# A Minibinder Against a HigA-Family Antidote Protein

The target is an addiction module antidote protein of the HigA family, from Pseudomonadota. The binder is a 93-residue minibinder.

Target sequence: MNPIDGLRPVHPGEILCEDFLVPLGLSVNALAHALRVPATRLHEVVKERRAVTPDTALRLARYFGADAQSWLIFRPAST

Starting binder sequence: DKEFSGEMSIKITKKELKSLLKNAEKLSGPSPFEGIEEKAEKISDDSPVEIRLMKEGKSYFAVFDLDGVEEAFEIEPEDLRRLFGFLALAYAQ

Backbone model:
Amino acid sequence: MNPIDGLRPVHPGEILCEDFLVPLGLSVNALAHALRVPATRLHEVVKERRAVTPDTALRLARYFGADAQSWLIFRPAST
Amino acid sequence: DKEFSGEMSIKITKKELKSLLKNAEKLSGPSPFEGIEEKAEKISDDSPVEIRLMKEGKSYFAVFDLDGVEEAFEIEPEDLRRLFGFLALAYAQ
Repeated sequence: MNPIDGLRPVHPGEILCEDFLVPLGLSVNALAHALRVPATRLHEVVKERRAVTPDTALRLARYFGADAQSWLIFRPAST
Repeated sequence: DKEFSGEMSIKITKKELKSLLKNAEKLSGPSPFEGIEEKAEKISDDSPVEIRLMKEGKSYFAVFDLDGVEEAFEIEPEDLRRLFGFLALAYAQ
């Protein structure tokens, strides 16, 4: 049996909620405000009804990158 | 083009993969993705590389697709945050 057969894709909203918002005590509204995106958009991402656009992904990376050093391991050349 | 509404994945080059793994090792110590560098050396420079974030139950997995050959690695919550940031940053850039 290929171990991959039992795996499913993960929506960004699931990770954002379970692995960032809940452990950090952040509300969707507070995060949306910090990212300067509409709260409705972020709520829909968390509910897995909306995709994460490249713009939103960049804002998330910048926001959580400032709060966690491990995010910076993806920047080999510029800073 | 990018089908990330139901999955988190990126497509990168072999060179970008090797760079990311090397930088991760410098910052965080040993890579949880044992053997990936060696397997990456066996594909051509223009072969597709894709990294997908997947799960089973409560466990998260990083799935590396090297020219159609997949290998999955269970990841810890701290490695999940690295991978999520990696995917978000690479996707946005």

Structures and binding outcomes alike were computed by a structure prediction model that scored the interface; nothing here was measured in a laboratory.

The target site is mostly nonpolar. Its helices present Ile4, Pro12, Ile15, Phe20, Ala57, Leu58, Leu60, Ala61 and Trp71, while loops add Leu7, Pro9, Val10 and the stretch from Ala51 to Thr53. Charge sits among these greasy surfaces: Glu14, Glu18 and Asp19 are acidic, and Arg8 is basic.

In the starting model, the binder met this site with a sheet and two helices. On strand 2, binder Lys55 formed salt bridges with target Glu14 and Glu18. On strand 3, binder Tyr60 hydrogen-bonded to target Asp19. Helix 3 of the binder ran along the target's helices, with Phe84 against Ile15 and Phe20, and Leu89 against Ala61.

Each round below was compared with the running best, which at first was the starting design.

## Round 1: Met8Trp

The predicted binding call for Met8Trp against the target was a loss. Residue 8 lies on the binder's strand 1. Met8 rested against target Pro12 and Ile15, and its backbone hydrogen-bonded to the backbone of Val10. With tryptophan there, the model found no reliable placement for the side chain. A plausible reason is size: the bulky, rigid ring system may not fit where flexible methionine did. The running best stayed as it was, with Met8.

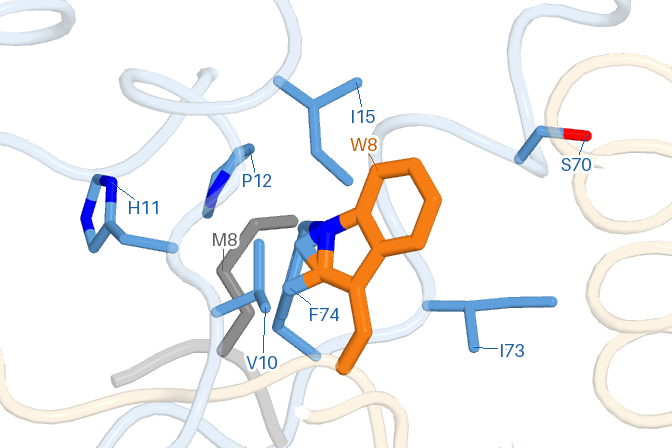
Close-up of Met8Trp near target residues Val10, Pro12 and Ile15, with the old side chain in gray, the new one in orange and the target's residues in blue. Here and below, any dashes link polar atoms that lie close in one sampled model; a bond that most other predictions lack is treated as absent in the text.

## Round 2: Met54Glu

Met54Glu was predicted to be binding-neutral. Met54, on strand 2, covered target Leu7, Arg8 and Pro9. Glu54 kept Leu7 and Arg8 but lost Pro9. Elsewhere, binder Phe4 gained contact with Pro12 and a backbone hydrogen bond to Val52, while Arg81 lost its hydrogen bond to the backbone of Asp19. One inference is that a negative charge near Arg8 made up for the nonpolar contact given away. The substitution was not carried forward.

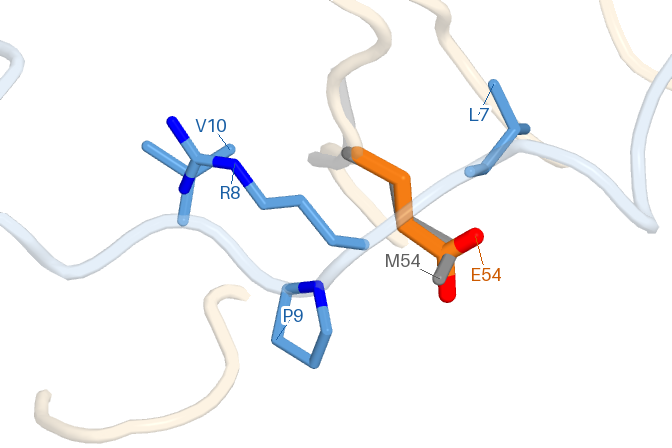
Close-up of Met54Glu beside target residues Leu7, Arg8 and Pro9.

## Round 3: Leu83Val

Leu83Val: no change in predicted binding. Residue 83 is on helix 3, and in the starting model Leu83 had no lasting contact with the target. Val83 made only a slight one, with Trp71. Nearby, binder Arg82 came to rest on Trp71, while Leu20 on helix 1 lost Phe74. Exchanging one nonpolar side chain for a smaller one, where little contact existed, probably left little to gain or lose. Leu83 was retained.

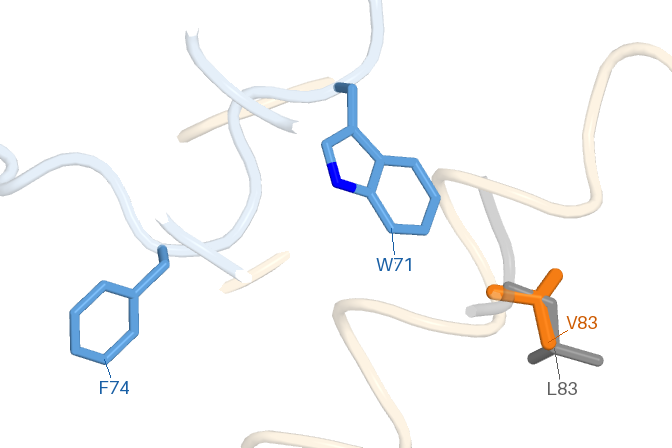
Close-up of Leu83Val near target residues Trp71 and Phe74.

## Round 4: Ala90Leu

Note that Ala90Leu was expected to strengthen the complex with the target. Position 90 is near the end of helix 3, yet neither Ala90 nor Leu90 held a steady contact with the target. The changes lay elsewhere. Phe4 gained Pro12 and a backbone hydrogen bond to Val52, but Leu20 and Phe86 both lost Phe74, and Arg81 lost its hydrogen bond to the backbone of Asp19. The same Phe4 gains had appeared with Met54Glu without any predicted benefit, so the contacts do not explain this result. Leu90 joined the running best.

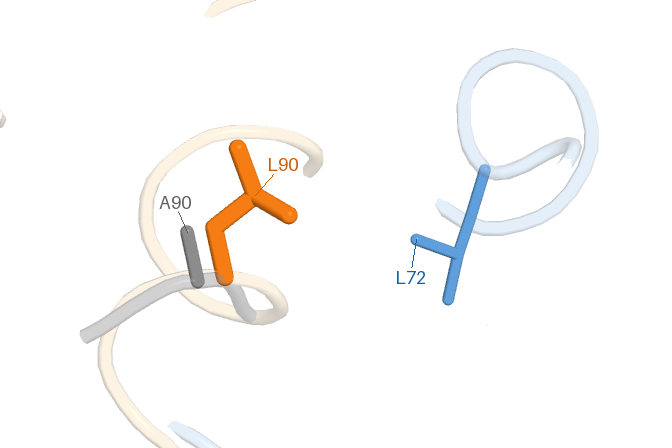
Close-up of Ala90Leu, with target residue Leu72 drawn.

## Round 5: Ala88Leu

Binding was evaluated for Ala88Leu, which helped in the prediction. Ala88, on helix 3, had only grazed target Ala57 and Ala61. Leu88 settled firmly against Ala57. The Phe4 backbone hydrogen bond to Val52 disappeared, but the overall call still improved. The likely reason is that leucine's larger nonpolar side chain covered more of a surface made of small, nonpolar residues. Leu88 was carried forward together with Leu90.

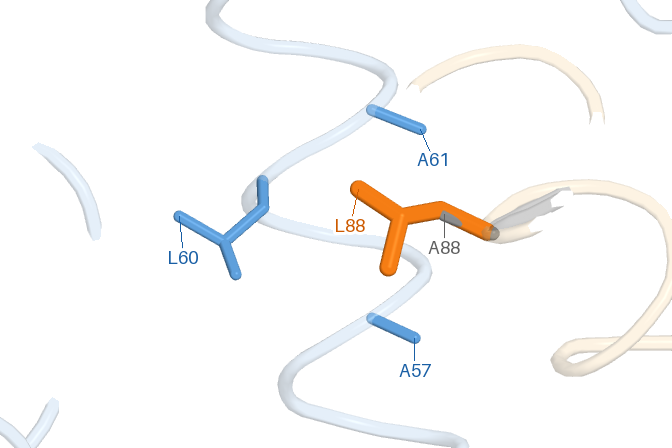
Close-up of Ala88Leu near target residues Ala57, Leu60 and Ala61.

## Round 6: Asp79Ser, Leu80His and Leu83Ile

The predicted binding call for Asp79Ser, Leu80His and Leu83Ile together was a large loss. All three positions are on helix 3. Asp79 had no steady target contact, and neither did Ser79. Leu80 had lain against target Ile15 and Asp19; His80 kept only a hydrogen bond to Asp19. Leu83, which touched Trp71 in this running best, lost that contact as isoleucine.

The binder also shifted on the target. Phe84 lost Pro12, Leu88 lost Ala57 and Tyr91 lost Thr53. Losing nonpolar cover over Ile15 may have contributed, but the round cannot divide the blame among its three substitutions. None was kept.

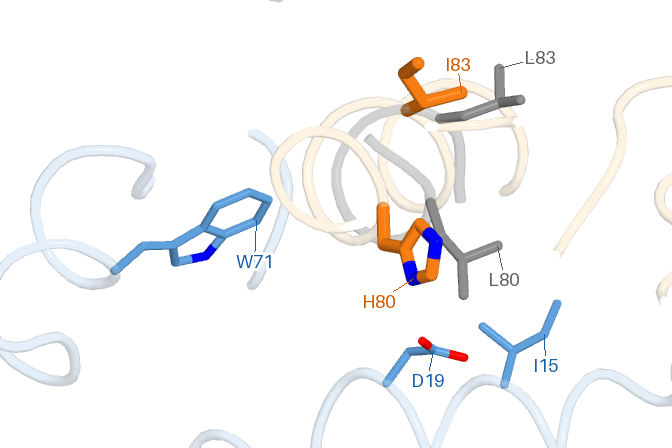
Close-up of Leu80His and Leu83Ile near target residues Ile15, Asp19 and Trp71.

## Round 7: Gly85Val

Gly85Val was predicted to be binding-neutral. Gly85, on helix 3, came only lightly near target Ala61 and Ala66. Val85 made fuller contact with Phe20 and Ala61. That is a sensible nonpolar match, yet the predicted outcome did not move, and the contacts do not show what offset it. Gly85 remained in the running best.

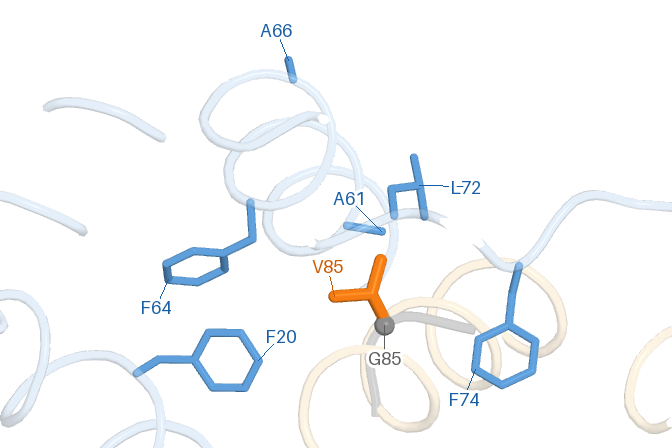
Close-up of Gly85Val near target residues Phe20, Ala61 and Ala66.

## Round 8: Leu80Ala

Leu80Ala: a much worse binder, by prediction. This round altered position 80 alone. Leu80 had rested on target Ile15 and Asp19, and Ala80 reached neither steadily. Binder Tyr60, across on strand 3, also lost its contact with Ile15. The likely reason is that alanine is too small to fill the space leucine occupied. The result shows that position 80 matters by itself, although it does not settle how much His80 contributed to the earlier triple. Leu80 stayed.

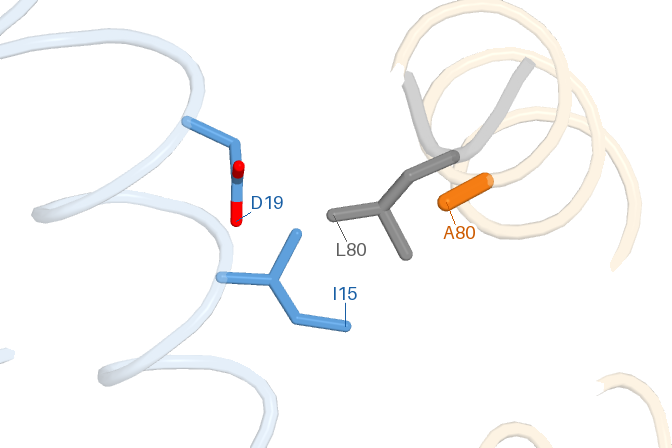
Close-up of Leu80Ala near target residues Ile15 and Asp19.

## Round 9: Tyr91Arg

Note that Tyr91Arg was expected to weaken the complex with the target. Tyr91, near the end of helix 3, lay across target Thr53, Pro54 and Ala57, and its side chain hydrogen-bonded to the backbone of Val52. Arg91 held no steady contact with the target. Arginine is long and charged, and probably a poor substitute for an aromatic ring on this largely nonpolar patch. Tyr91 was retained.

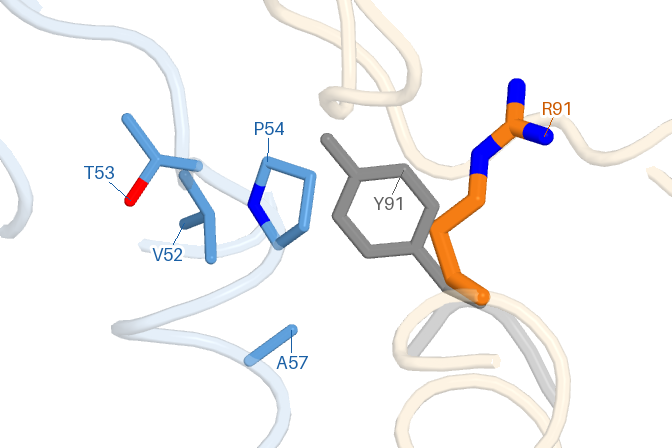
Close-up of Tyr91Arg near target residues Val52, Thr53, Pro54 and Ala57.

## Round 10: Phe84Trp

Binding was evaluated for Phe84Trp, which hurt in the prediction. Phe84 sits in the middle of helix 3, where it touched target Pro12, Ile15 and Phe20. Trp84 gave up Pro12 but kept the other two and added Leu16, Leu60 and Phe64. Binder Arg81 lost Asp19. Broader contact thus came with a worse call, and the contact list alone does not explain why; strain from the larger ring system is possible but not shown. Phe84 stayed.

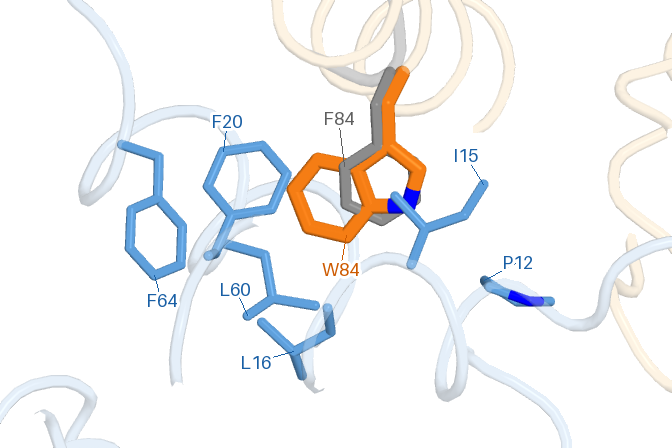
Close-up of Phe84Trp near target residues Pro12, Ile15, Phe20, Leu60 and Phe64.

## Round 11: Phe4Leu, Ser19Asn and Gly85Val

The predicted binding call for Phe4Leu, Ser19Asn and Gly85Val together was a gain. Residue 4 is in the binder's leading loop, residue 19 on helix 1 and residue 85 on helix 3. Leu4 kept Phe4's contact with target Val52 and added a backbone hydrogen bond there. Neither Ser19 nor Asn19 steadily touched the target. Val85 again lay against Phe20 and Ala61. Nearby, Ser5 gained Ala51 and Met8 gained Ile15.

Gly85Val alone had been neutral on this same background, so the gain appears to need Phe4Leu, Ser19Asn or the combination. Which one is unresolved. All three were carried forward.

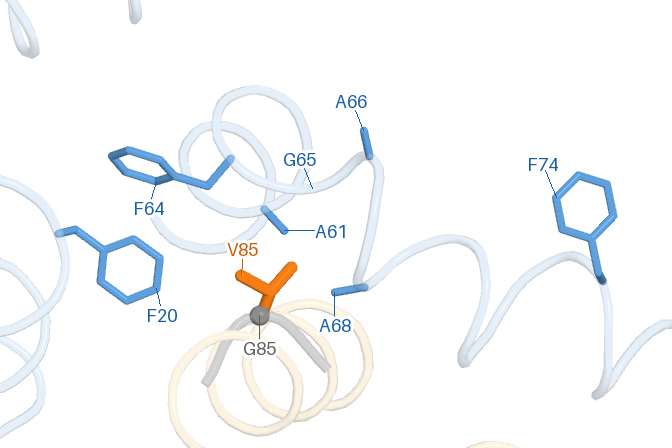
Close-up of Gly85Val near target residues Phe20, Ala61 and Ala66.

## Round 12: Ser5Leu, Met54Glu and Phe84Val

The combination of Ser5Leu, Met54Glu and Phe84Val was predicted to be binding-neutral. In the leading loop, Ser5 had touched target Ala51; Leu5 instead met Pro12 and Val52, with a backbone hydrogen bond to Val52. Glu54 again kept Leu7 and Arg8 without Pro9. Val84 held Ile15 and Phe20 but not Pro12.

Other contacts were exchanged too: Lys2 gained Pro54 and Leu4 gained Thr53, while Leu53 lost both Ile15 and its backbone hydrogen bond to Val10. Gains and losses may have cancelled, but the separate effects are hidden. The running best was unchanged.

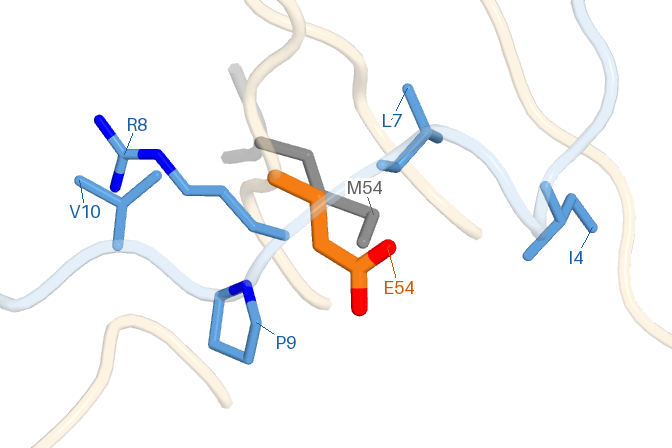
Close-up of Met54Glu near target residues Leu7, Arg8 and Pro9.

## Round 13: Glu70Ile

Glu70Ile: no change in predicted binding. Glu70, on strand 4, had only a light touch on target Ile4. Ile70 moved to Pro3, while binder Met54 gained Ile4 and Glu56 gained Leu7. The added nonpolar contact seems to have been worth little at this edge of the site. Glu70 was kept.

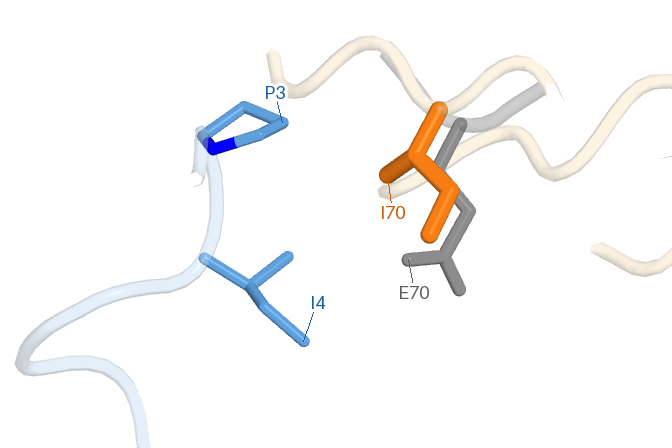
Close-up of Glu70Ile near target residues Pro3 and Ile4.

## Round 14: Ala72Val

Note that Ala72Val was expected to leave the complex with the target unchanged. Ala72, also on strand 4, rested on target Ile4; Val72 lay against Pro3 instead, and binder Glu56 gained Leu7. One small nonpolar contact replaced another, which plausibly explains the flat result. Ala72 remained.

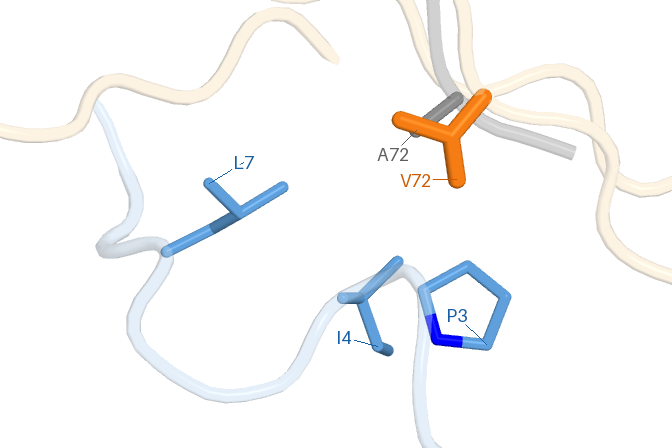
Close-up of Ala72Val near target residues Pro3, Ile4 and Leu7.

## Round 15: Leu27Met

Binding was evaluated for Leu27Met, which neither helped nor hurt in the prediction. Leu27, on helix 1, leaned on target Trp71, and Met27 lost that contact. The neutral call suggests that this contact contributed little by itself. Leu27 was retained.

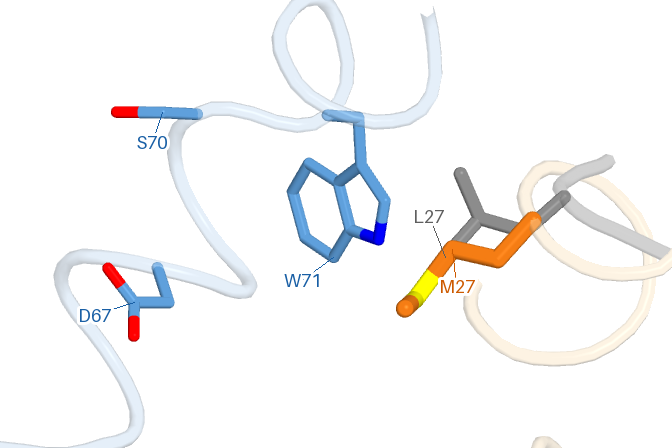
Close-up of Leu27Met near target residues Asp67, Ser70 and Trp71.

## Round 16: Glu71Asp

The predicted binding call for Glu71Asp against the target was no change. Glu71, on strand 4, just reached target Ile4, and the shorter Asp71 did not hold it. Both side chains are acidic and Ile4 is nonpolar, so little was probably at stake. Glu71 stayed.

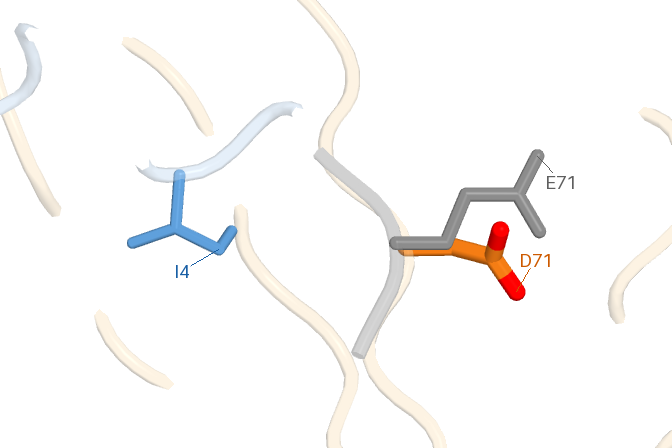
Close-up of Glu71Asp near target residue Ile4.

## Round 17: Glu56Thr

Glu56Thr was predicted to be binding-neutral. Glu56, on strand 2, lay against target Gly6, whereas Thr56 lay against Leu7. Removing the negative charge cost nothing visible, perhaps because neither neighbor is charged. Glu56 was kept.

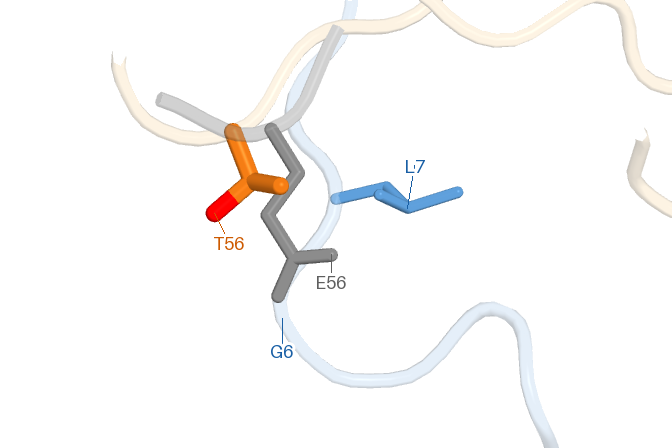
Close-up of Glu56Thr near target residues Gly6 and Leu7.

## The Overall Best

The best design was the one reached in Round 11, combining Ala90Leu, Ala88Leu, Phe4Leu, Ser19Asn and Gly85Val. Its predicted improvement over the start was large, and the model was confident of the interface.

Final binder sequence: DKELSGEMSIKITKKELKNLLKNAEKLSGPSPFEGIEEKAEKISDDSPVEIRLMKEGKSYFAVFDLDGVEEAFEIEPEDLRRLFVFLLLLYAQ

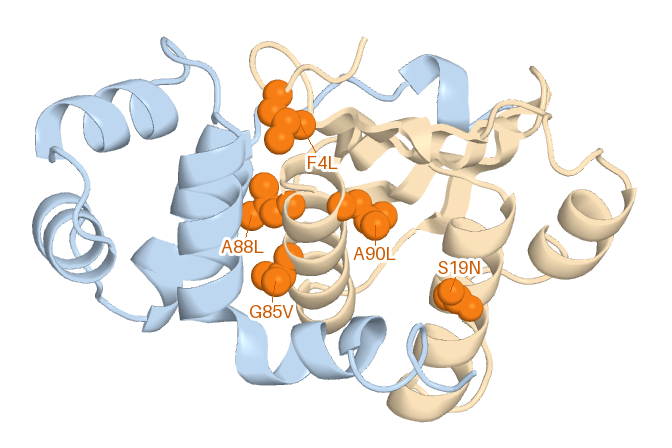
The whole final complex, with the target in pale blue, the binder in pale orange and the side chains that differ from the start as orange spheres.

## What This Target Wants From a Binder

The predictions favor a binder whose helix 3 presents well-sized nonpolar side chains. Position 80 is the clearest case: leucine covers target Ile15 and Asp19, alanine brought a large predicted loss, and histidine appeared only in a losing triple. Position 88 favors leucine over alanine against Ala57. Leucine at 90 also helped, for reasons the contacts do not reveal.

Position 91 favors tyrosine, which joins aromatic contact with a hydrogen bond to the backbone of Val52; arginine should be avoided there. Bigger is not always better. Tryptophan was predicted to hurt at both 8 and 84, even though it widened contact at 84. Valine at 84 was tolerated within a neutral triple, so its own effect remains uncertain.

In the leading loop, leucine at 4 suits the nonpolar surface around Val52, but its benefit was never separated from that of Asn19 and Val85. Valine at 85 was neutral alone.

Positions 27, 56, 70, 71 and 72 tolerated the single substitutions tried, as did 54 with glutamate, so they look like weaker places to seek gains. Lys55 facing Glu14 and Glu18, and Tyr60 facing Asp19, match the target's acidic patch and seem worth keeping, though neither was tested by substitution.